# Fitting a nanobody to the strands and helix of a bacterial toxin

A protein surface that mixes charged and nonpolar groups poses a chemical problem: a binder must cover the hydrocarbon without stranding the polar groups that water would otherwise satisfy. The target here, a toxin from Microbacteriaceae, presented such a surface across strands, loops and a helix. All structures and outcomes below were model predictions, and none was tested experimentally.

Target sequence: MRTRWTDSADKHGIDHADTLHAIAHRRAFIAAYDPARVEGKPPADLFVGPTVDGTQMLEVLVHRYIPDAVEIFHVMELRSSTIERARKIIEQRRKEQE

Starting nanobody: EVQLVESGGGLVQPGGSLRLSCAASGRISSNGTLGWYRQAPGKGRELVAGILGGGSYTGYADSVKGRFTISRDNAKNTLYLQMNSLRPEDTAVYYCAFADADDFLFLGLGDDYWGQGTLVTVSS

Structure prediction before any mutation:
Amino acid sequence: MRTRWTDSADKHGIDHADTLHAIAHRRAFIAAYDPARVEGKPPADLFVGPTVDGTQMLEVLVHRYIPDAVEIFHVMELRSSTIERARKIIEQRRKEQE
Amino acid sequence: EVQLVESGGGLVQPGGSLRLSCAASGRISSNGTLGWYRQAPGKGRELVAGILGGGSYTGYADSVKGRFTISRDNAKNTLYLQMNSLRPEDTAVYYCAFADADDFLFLGLGDDYWGQGTLVTVSS
Repeated sequence: MRTRWTDSADKHGIDHADTLHAIAHRRAFIAAYDPARVEGKPPADLFVGPTVDGTQMLEVLVHRYIPDAVEIFHVMELRSSTIERARKIIEQRRKEQE
Repeated sequence: EVQLVESGGGLVQPGGSLRLSCAASGRISSNGTLGWYRQAPGKGRELVAGILGGGSYTGYADSVKGRFTISRDNAKNTLYLQMNSLRPEDTAVYYCAFADADDFLFLGLGDDYWGQGTLVTVSS
């Protein structure tokens, strides 16, 4: 898997190792958390997972480029607003499946 | 609760075509990730084509770009892979896969759903 980091991914000072750990040991994954805003780009996916030492939970937004590239463009400590939005998305998707 | 069944594999000559189908039993989220993977003998499983964002983005591995086309028929709940200009190196077991967008935090780990695979052999 090839990983690319945008300048915005570094804005909150999260170590790349902690970001990669959060993705690999993710506690949640939401495909298409945000729709694509730019033609030709995939939607943004959300990962939620711990730092290496397990002391923080991170929210990570990526674009997945098939077959093997990931662009990480947002990383910070998990916010309650992100948890609430993720919960609403999951609830709506389950309603559509029923 | 989602079951995936692949079909359409077989023996074909180089330059030939096959269309693989993946029928899903149960509902597939419009925002889930759908894809075709393949595994050649002695190699790891690789993603060759995928649909993200309910169809807003499709992508292909370089080795199949221009030759393979992924598509979905929502009414039939079926994923397709049209494979043209087949080469011996395309020989593999092909799997369809679905990754739901479920939140692992609240329901435990969500699972990718995989079919059992369909063999494609490209040989003269």

Residues were numbered sequentially along each chain, without an antibody numbering scheme. Mutations always refer to the binder, and each variant was built from and compared with the best design so far, the incumbent.

At the outset, the binder's CDR1 reached target Arg64, Arg93, Glu96 and Gln97. CDR2 and the framework covered target Pro42, Pro43, Arg64, Ile66 and Pro67, while Asp100 of CDR3 hydrogen-bonded to target Gln97.

## CDR2 and its neighbors

The first variant was Gly50→Ile/Gly53→Met/Leu105→Val. In CDR2, Gly50 had grazed target Ile66, and Gly53 target Ala32 and Pro43; Leu105 of CDR3 had brushed target Arg27 and Ala28. Swapping in all three gave a weaker predicted binder. It could not be placed reliably on the target. Side chains may have crowded the glycine sites, though no one mutation could be blamed.

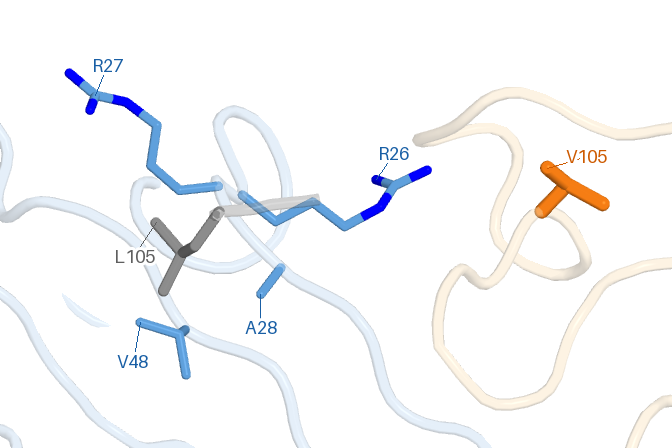
Leu105→Val, overlaid on the earlier pose near target Arg26, Arg27, Ala28 and Val48, with the old side chain gray, the new one orange and target residues blue. These views use one predicted model apiece and draw its polar contacts as dashes; the text counts only contacts that most of the models share.

Gly50→Met/Ile51→Pro changed the glycine beside target Ile66 and a neighbor with no lasting target contact. For this variant, predicted affinity declined. Again no dependable pose emerged. Methionine adds bulk and proline removes a backbone hydrogen-bond donor, so either might have disturbed CDR2.

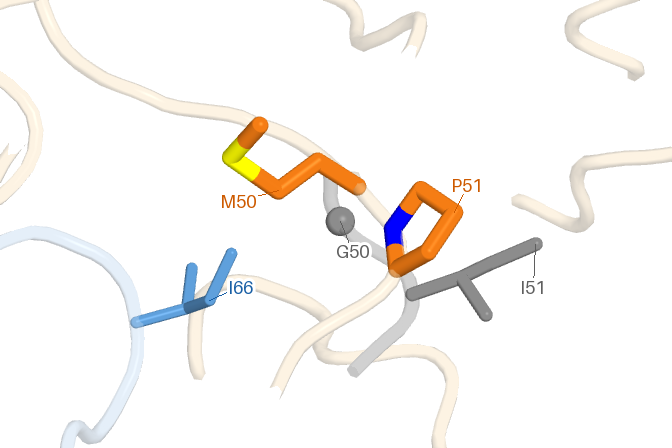
Gly50→Met/Ile51→Pro with target Ile66.

## CDR3 and CDR1 along the strand and helix

Asp102→Ile/Asp103→His replaced two CDR3 carboxylates, the first lying loosely against target Phe29 and Ile90, the second against target Ala28 and Ile90. The modelled interface was better than the incumbent's, and both mutations were kept. The binder shifted, settling Ile102 against target Ile30, Ile90 and Arg93. His103 rested on target Phe29 and formed a backbone-to-backbone hydrogen bond with it, while Ala101 formed another with target Ala31. Removing charges from a nonpolar patch probably let the loop lie along the strand.

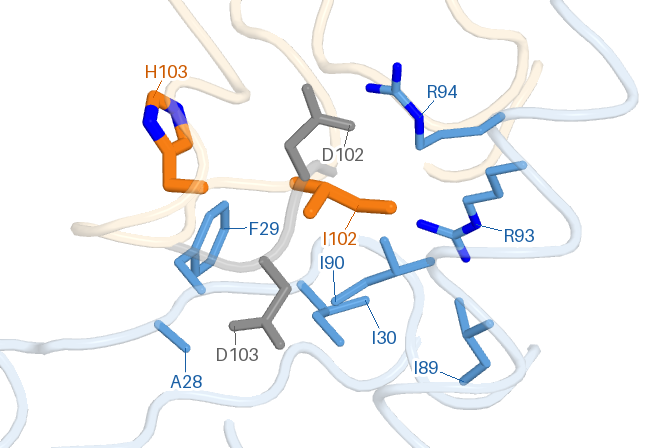
Asp102→Ile/Asp103→His among target Ala28, Phe29, Ile30, Ile90 and Arg93.

Asn31→Tyr/Thr33→Arg altered CDR1, where Asn31 had touched target Ala32 and Arg93, and Thr33 had hydrogen-bonded to target Arg64. The pair seemed to hurt predicted binding. Tyr31 retained target Arg93 and hydrogen-bonded to Glu96, but Arg33 brought a positive charge close to target Arg64, with which binder Leu52 also lost contact. Trading a hydrogen bond for repulsion was the likely cost.

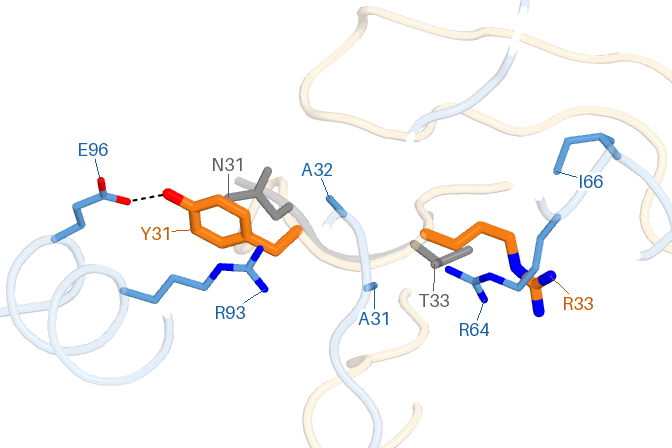
Asn31→Tyr/Thr33→Arg near target Ala32, Arg64, Arg93 and Glu96.

Asn31→Tyr/His103→Tyr combined the same change beside target Ala32 and Arg93 with replacement of the histidine on target Phe29. With these mutations, the association was expected to strengthen, and the variant became the incumbent. Tyr31 preserved the asparagine's contacts, while Tyr103 kept the backbone bond and spread across target Arg26, Arg27, Ala28 and Phe29. Binder Leu52 gained contact with target Ile66, and binder Phe106 with target Arg27. The larger ring at 103 plausibly covered more strand, although the two tyrosines' contributions were not separated.

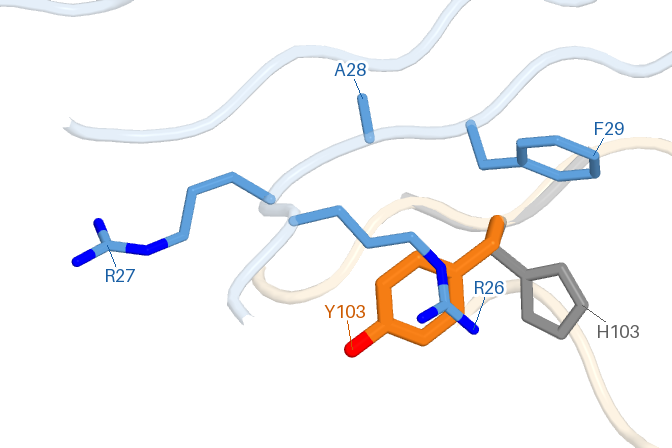
His103→Tyr with target Arg26, Arg27, Ala28 and Phe29.

Ser29→Arg/Tyr103→Ala changed a CDR1 serine that skimmed target Gln97, together with the tyrosine spanning the strand. The result was a much weaker predicted binder. No reliable pose remained. Losing the ring's broad contact was a likely cause, though the added arginine could have contributed.

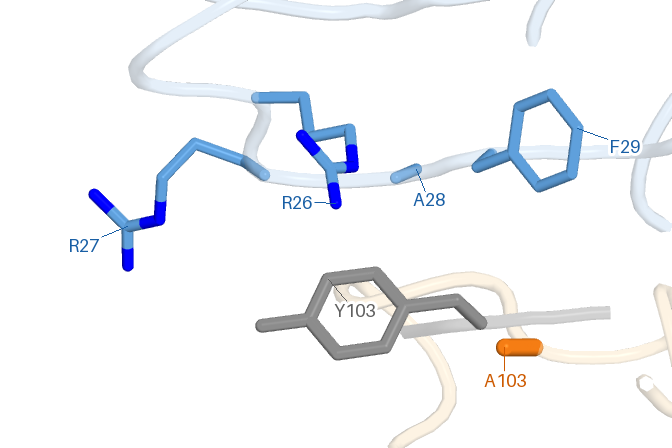
Tyr103→Ala beside target Arg26 through Phe29.

Asp111→Tyr concerned a CDR3 residue with no persistent target contact. Computed affinity fell sharply. The tyrosine found no steady partner either, yet binder Tyr57 lost its contact with target Lys41 and its hydrogen bond to the target's Ile66 backbone, and Tyr103 lost target Arg27. Local contacts did not explain this; the aspartate may have supported the loop's shape.

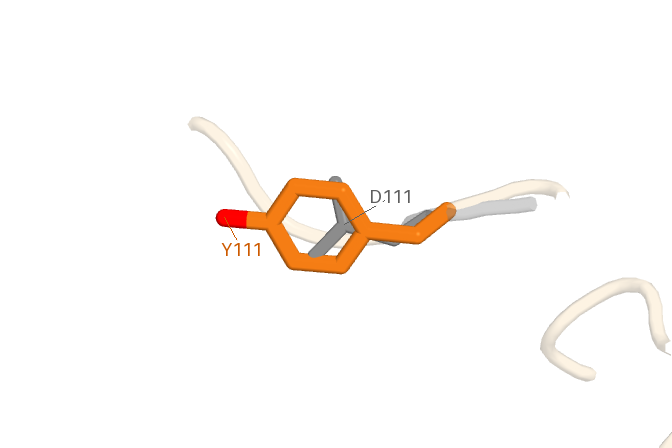
Asp111→Tyr, with no target residue near enough to draw.

Phe104→Ile replaced a CDR3 ring that lay against target Ala28. The predicted interaction surpassed the incumbent's, and the mutation was carried forward. Ile104 met target Ile90 instead, while binder Phe106 let go of target Arg27. A compact, branched side chain apparently suited the nonpolar face of the helix.

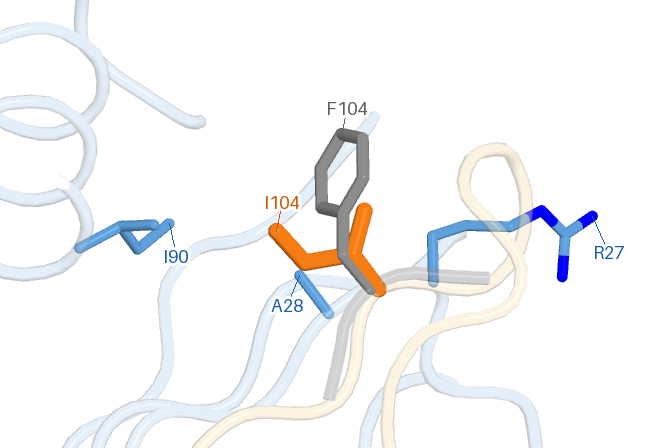
Phe104→Ile near target Arg27, Ala28 and Ile90.

## Around target Arg64 and the adjoining loop

Thr33→Arg, now alone, removed the threonine hydrogen-bonded to target Arg64. It appeared to impair modelled binding. Although the binder's Arg27 gained a hydrogen bond to the target's Glu96 backbone, Arg33 again sat near target Arg64. In this background, the like charges probably went uncompensated.

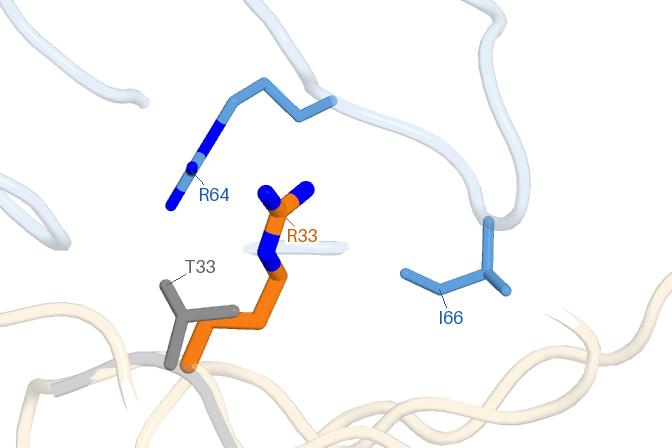
Thr33→Arg with target Arg64 and Ile66.

Gly53→Val/Gly59→Met/Tyr103→Leu changed CDR2 glycines at the fringes of target Ala32 and Pro43 (Gly53) and Ile66 (Gly59), plus the tyrosine covering target Arg26 through Phe29. Binding was expected to weaken greatly. The complex had no trustworthy arrangement, which could have reflected crowding in CDR2, loss of the flat ring, or both.

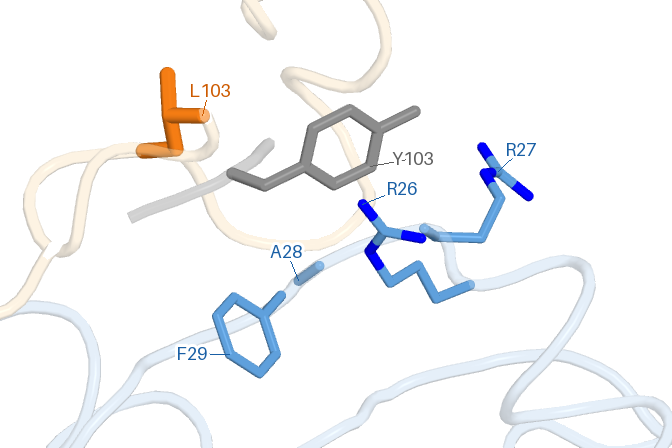
Tyr103→Leu beside target Arg26 through Phe29.

Gly53→Ala/Gly59→Ser made smaller additions at the same two lightly touching glycines and left Tyr103 intact. This too produced a far weaker predicted binder. It lacked a credible pose, suggesting that at least one site needed glycine's small size or backbone freedom.

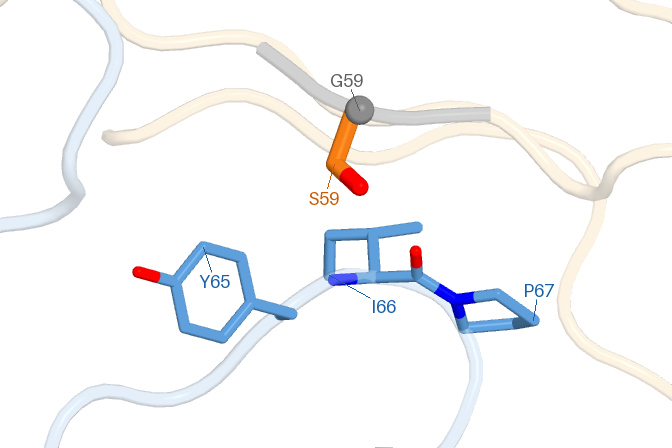
Gly59→Ser, overlaid on the earlier pose near target Tyr65, Ile66 and Pro67.

In Leu52→Gln/Ala101→Ile, the CDR2 leucine had lain against target Arg64 and Ile66, and the CDR3 alanine had made a backbone bond with target Ala31. Predicted affinity dropped steeply. Ile101 kept that bond, Gln52 hydrogen-bonded to the target's Arg64 backbone, and binder Tyr31 gained a bond to target Glu96. The new bonds perhaps failed to repay the lost nonpolar contact, or the branched isoleucine fitted poorly.

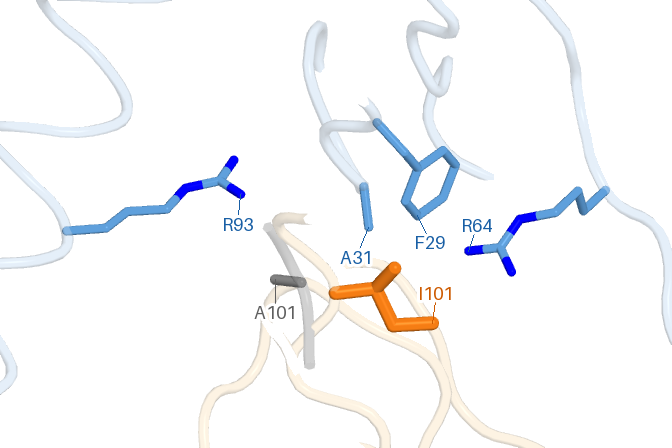
Ala101→Ile near target Phe29, Ala31, Arg64 and Arg93.

Tyr31→Arg/Thr33→Ala/Gly53→Thr replaced the ring on target Arg93, the hydroxyl bonded to target Arg64, and the glycine near target Ala32 and Pro43. The computed interaction was far poorer than the incumbent's. No pose was dependable. Repulsion from target Arg93, the missing hydrogen bond and crowding at binder position 53 were all possible causes.

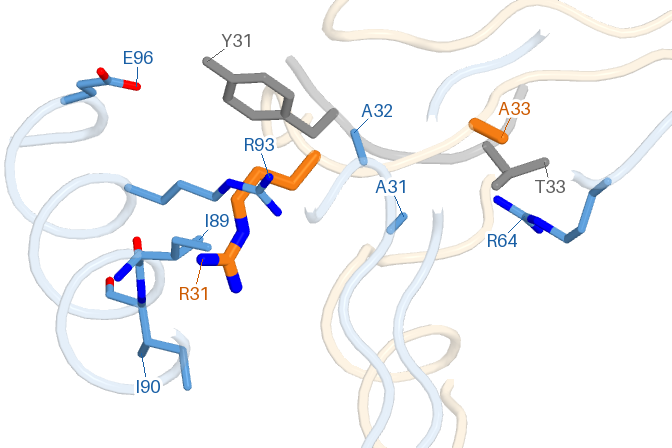
Tyr31→Arg/Thr33→Ala, overlaid on the earlier pose near target Ala32, Arg64, Arg93 and Glu96.

Thr33→Pro again changed the hydrogen-bonding partner of target Arg64. It seemed to harm predicted binding severely. Proline only brushed target Ala31 and Arg64, so the bond was lost with little in return, and the ring may also have strained the binder's backbone.

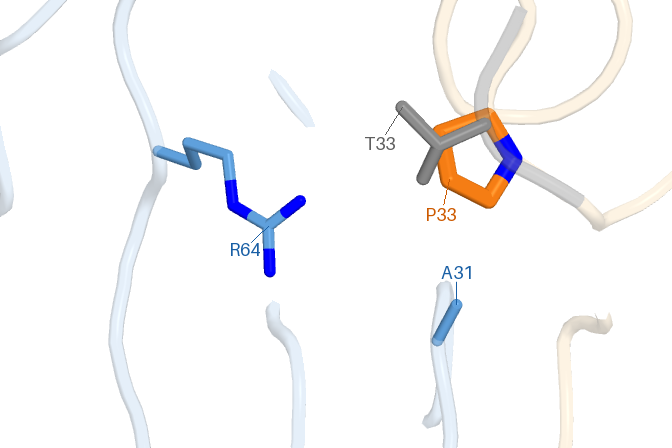
Thr33→Pro with target Ala31 and Arg64.

## Between the target's arginines

Ala99→Glu/Ala101→Pro/Leu105→Glu lay wholly in CDR3. Ala99 had no steady contact, Ala101 had its backbone bond with target Ala31, and Leu105 by then rested on target Arg27 and bonded to its backbone. Binding was expected to strengthen, and all three mutations were retained. Glu99 touched target Phe29 and formed a salt bridge with Arg64. Glu105 kept the leucine's interactions and added a salt bridge with target Arg27. Pro101 preserved the backbone bond, and binder Tyr31 gained a hydrogen bond to target Glu96. Charge pairing and a stiffer loop plausibly helped, but their shares were unresolved.

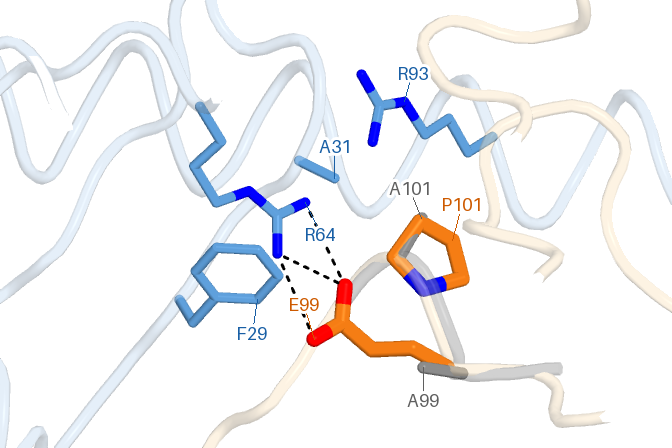
Ala99→Glu/Ala101→Pro near target Phe29, Ala31, Arg64 and Arg93.

Thr33→Arg was then made in this background, where the threonine still hydrogen-bonded to target Arg64. The swap gave a stronger predicted binder and was kept. Arg33 remained near target Arg64 but now also lay against Ile66. Binder Tyr31 gained contact with target Ala32 and binder Leu52 with target Pro42, while Ile102 lost target Arg93. Glu99, absent from both earlier Arg33 variants, may have offset the repulsion enough for the added packing to pay.

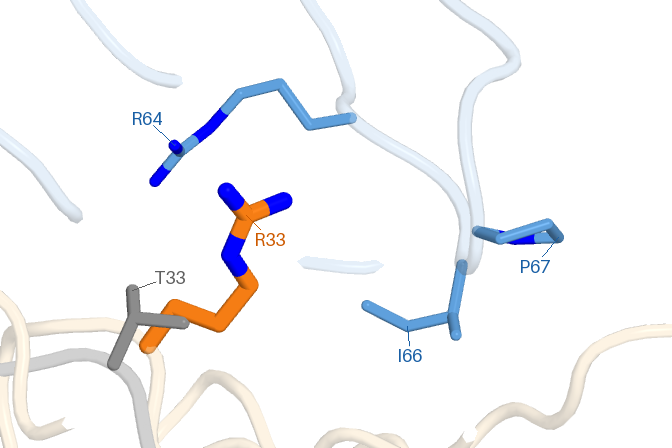
Thr33→Arg with target Arg64, Ile66 and Pro67.

## What the target asks of a binder

That variant was the best overall, with a confidently modelled interface and predicted binding far better than the starting nanobody's.

Final sequence: EVQLVESGGGLVQPGGSLRLSCAASGRISSYGRLGWYRQAPGKGRELVAGILGGGSYTGYADSVKGRFTISRDNAKNTLYLQMNSLRPEDTAVYYCAFEDPIYIEFLGLGDDYWGQGTLVTVSS

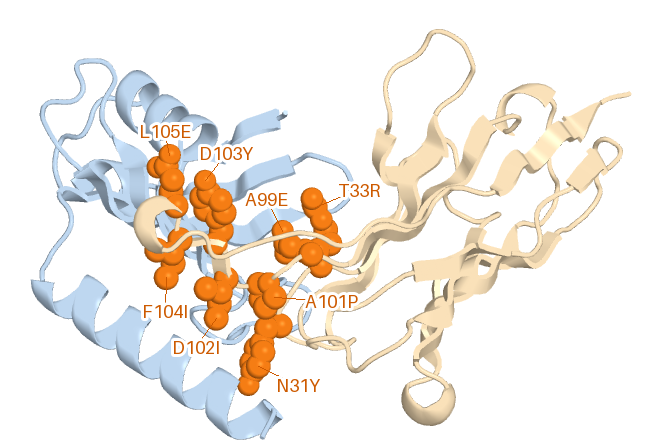
The whole final complex, with the target pale blue, the binder pale orange and side chains differing from the start as orange spheres.

The predictions favored a CDR3 lying along the target strand, with backbone bonds from binder positions 101, 103 and 105 to target Ala31, Phe29 and Arg27. They favored a broad aromatic ring at 103, isoleucines at 102 and 104 against target Ile90, and glutamates at 99 and 105 facing target Arg64 and Arg27. Binder Tyr31 met target Ala32, Arg93 and Glu96, while binder Leu47, Leu52, Tyr57 and Ala61 covered the largely nonpolar patch of target Pro42, Tyr65, Ile66 and Pro67.

At binder position 33, the models preferred threonine until the glutamate-bearing CDR3 was present, and arginine afterward. They disfavored proline there, tyrosine in place of Asp111, and every combination that enlarged Gly50, Gly53 or Gly59 or removed the ring at 103. Acidic side chains appeared useful where they could pair with a target arginine, and best avoided against the nonpolar patch around target Ile90.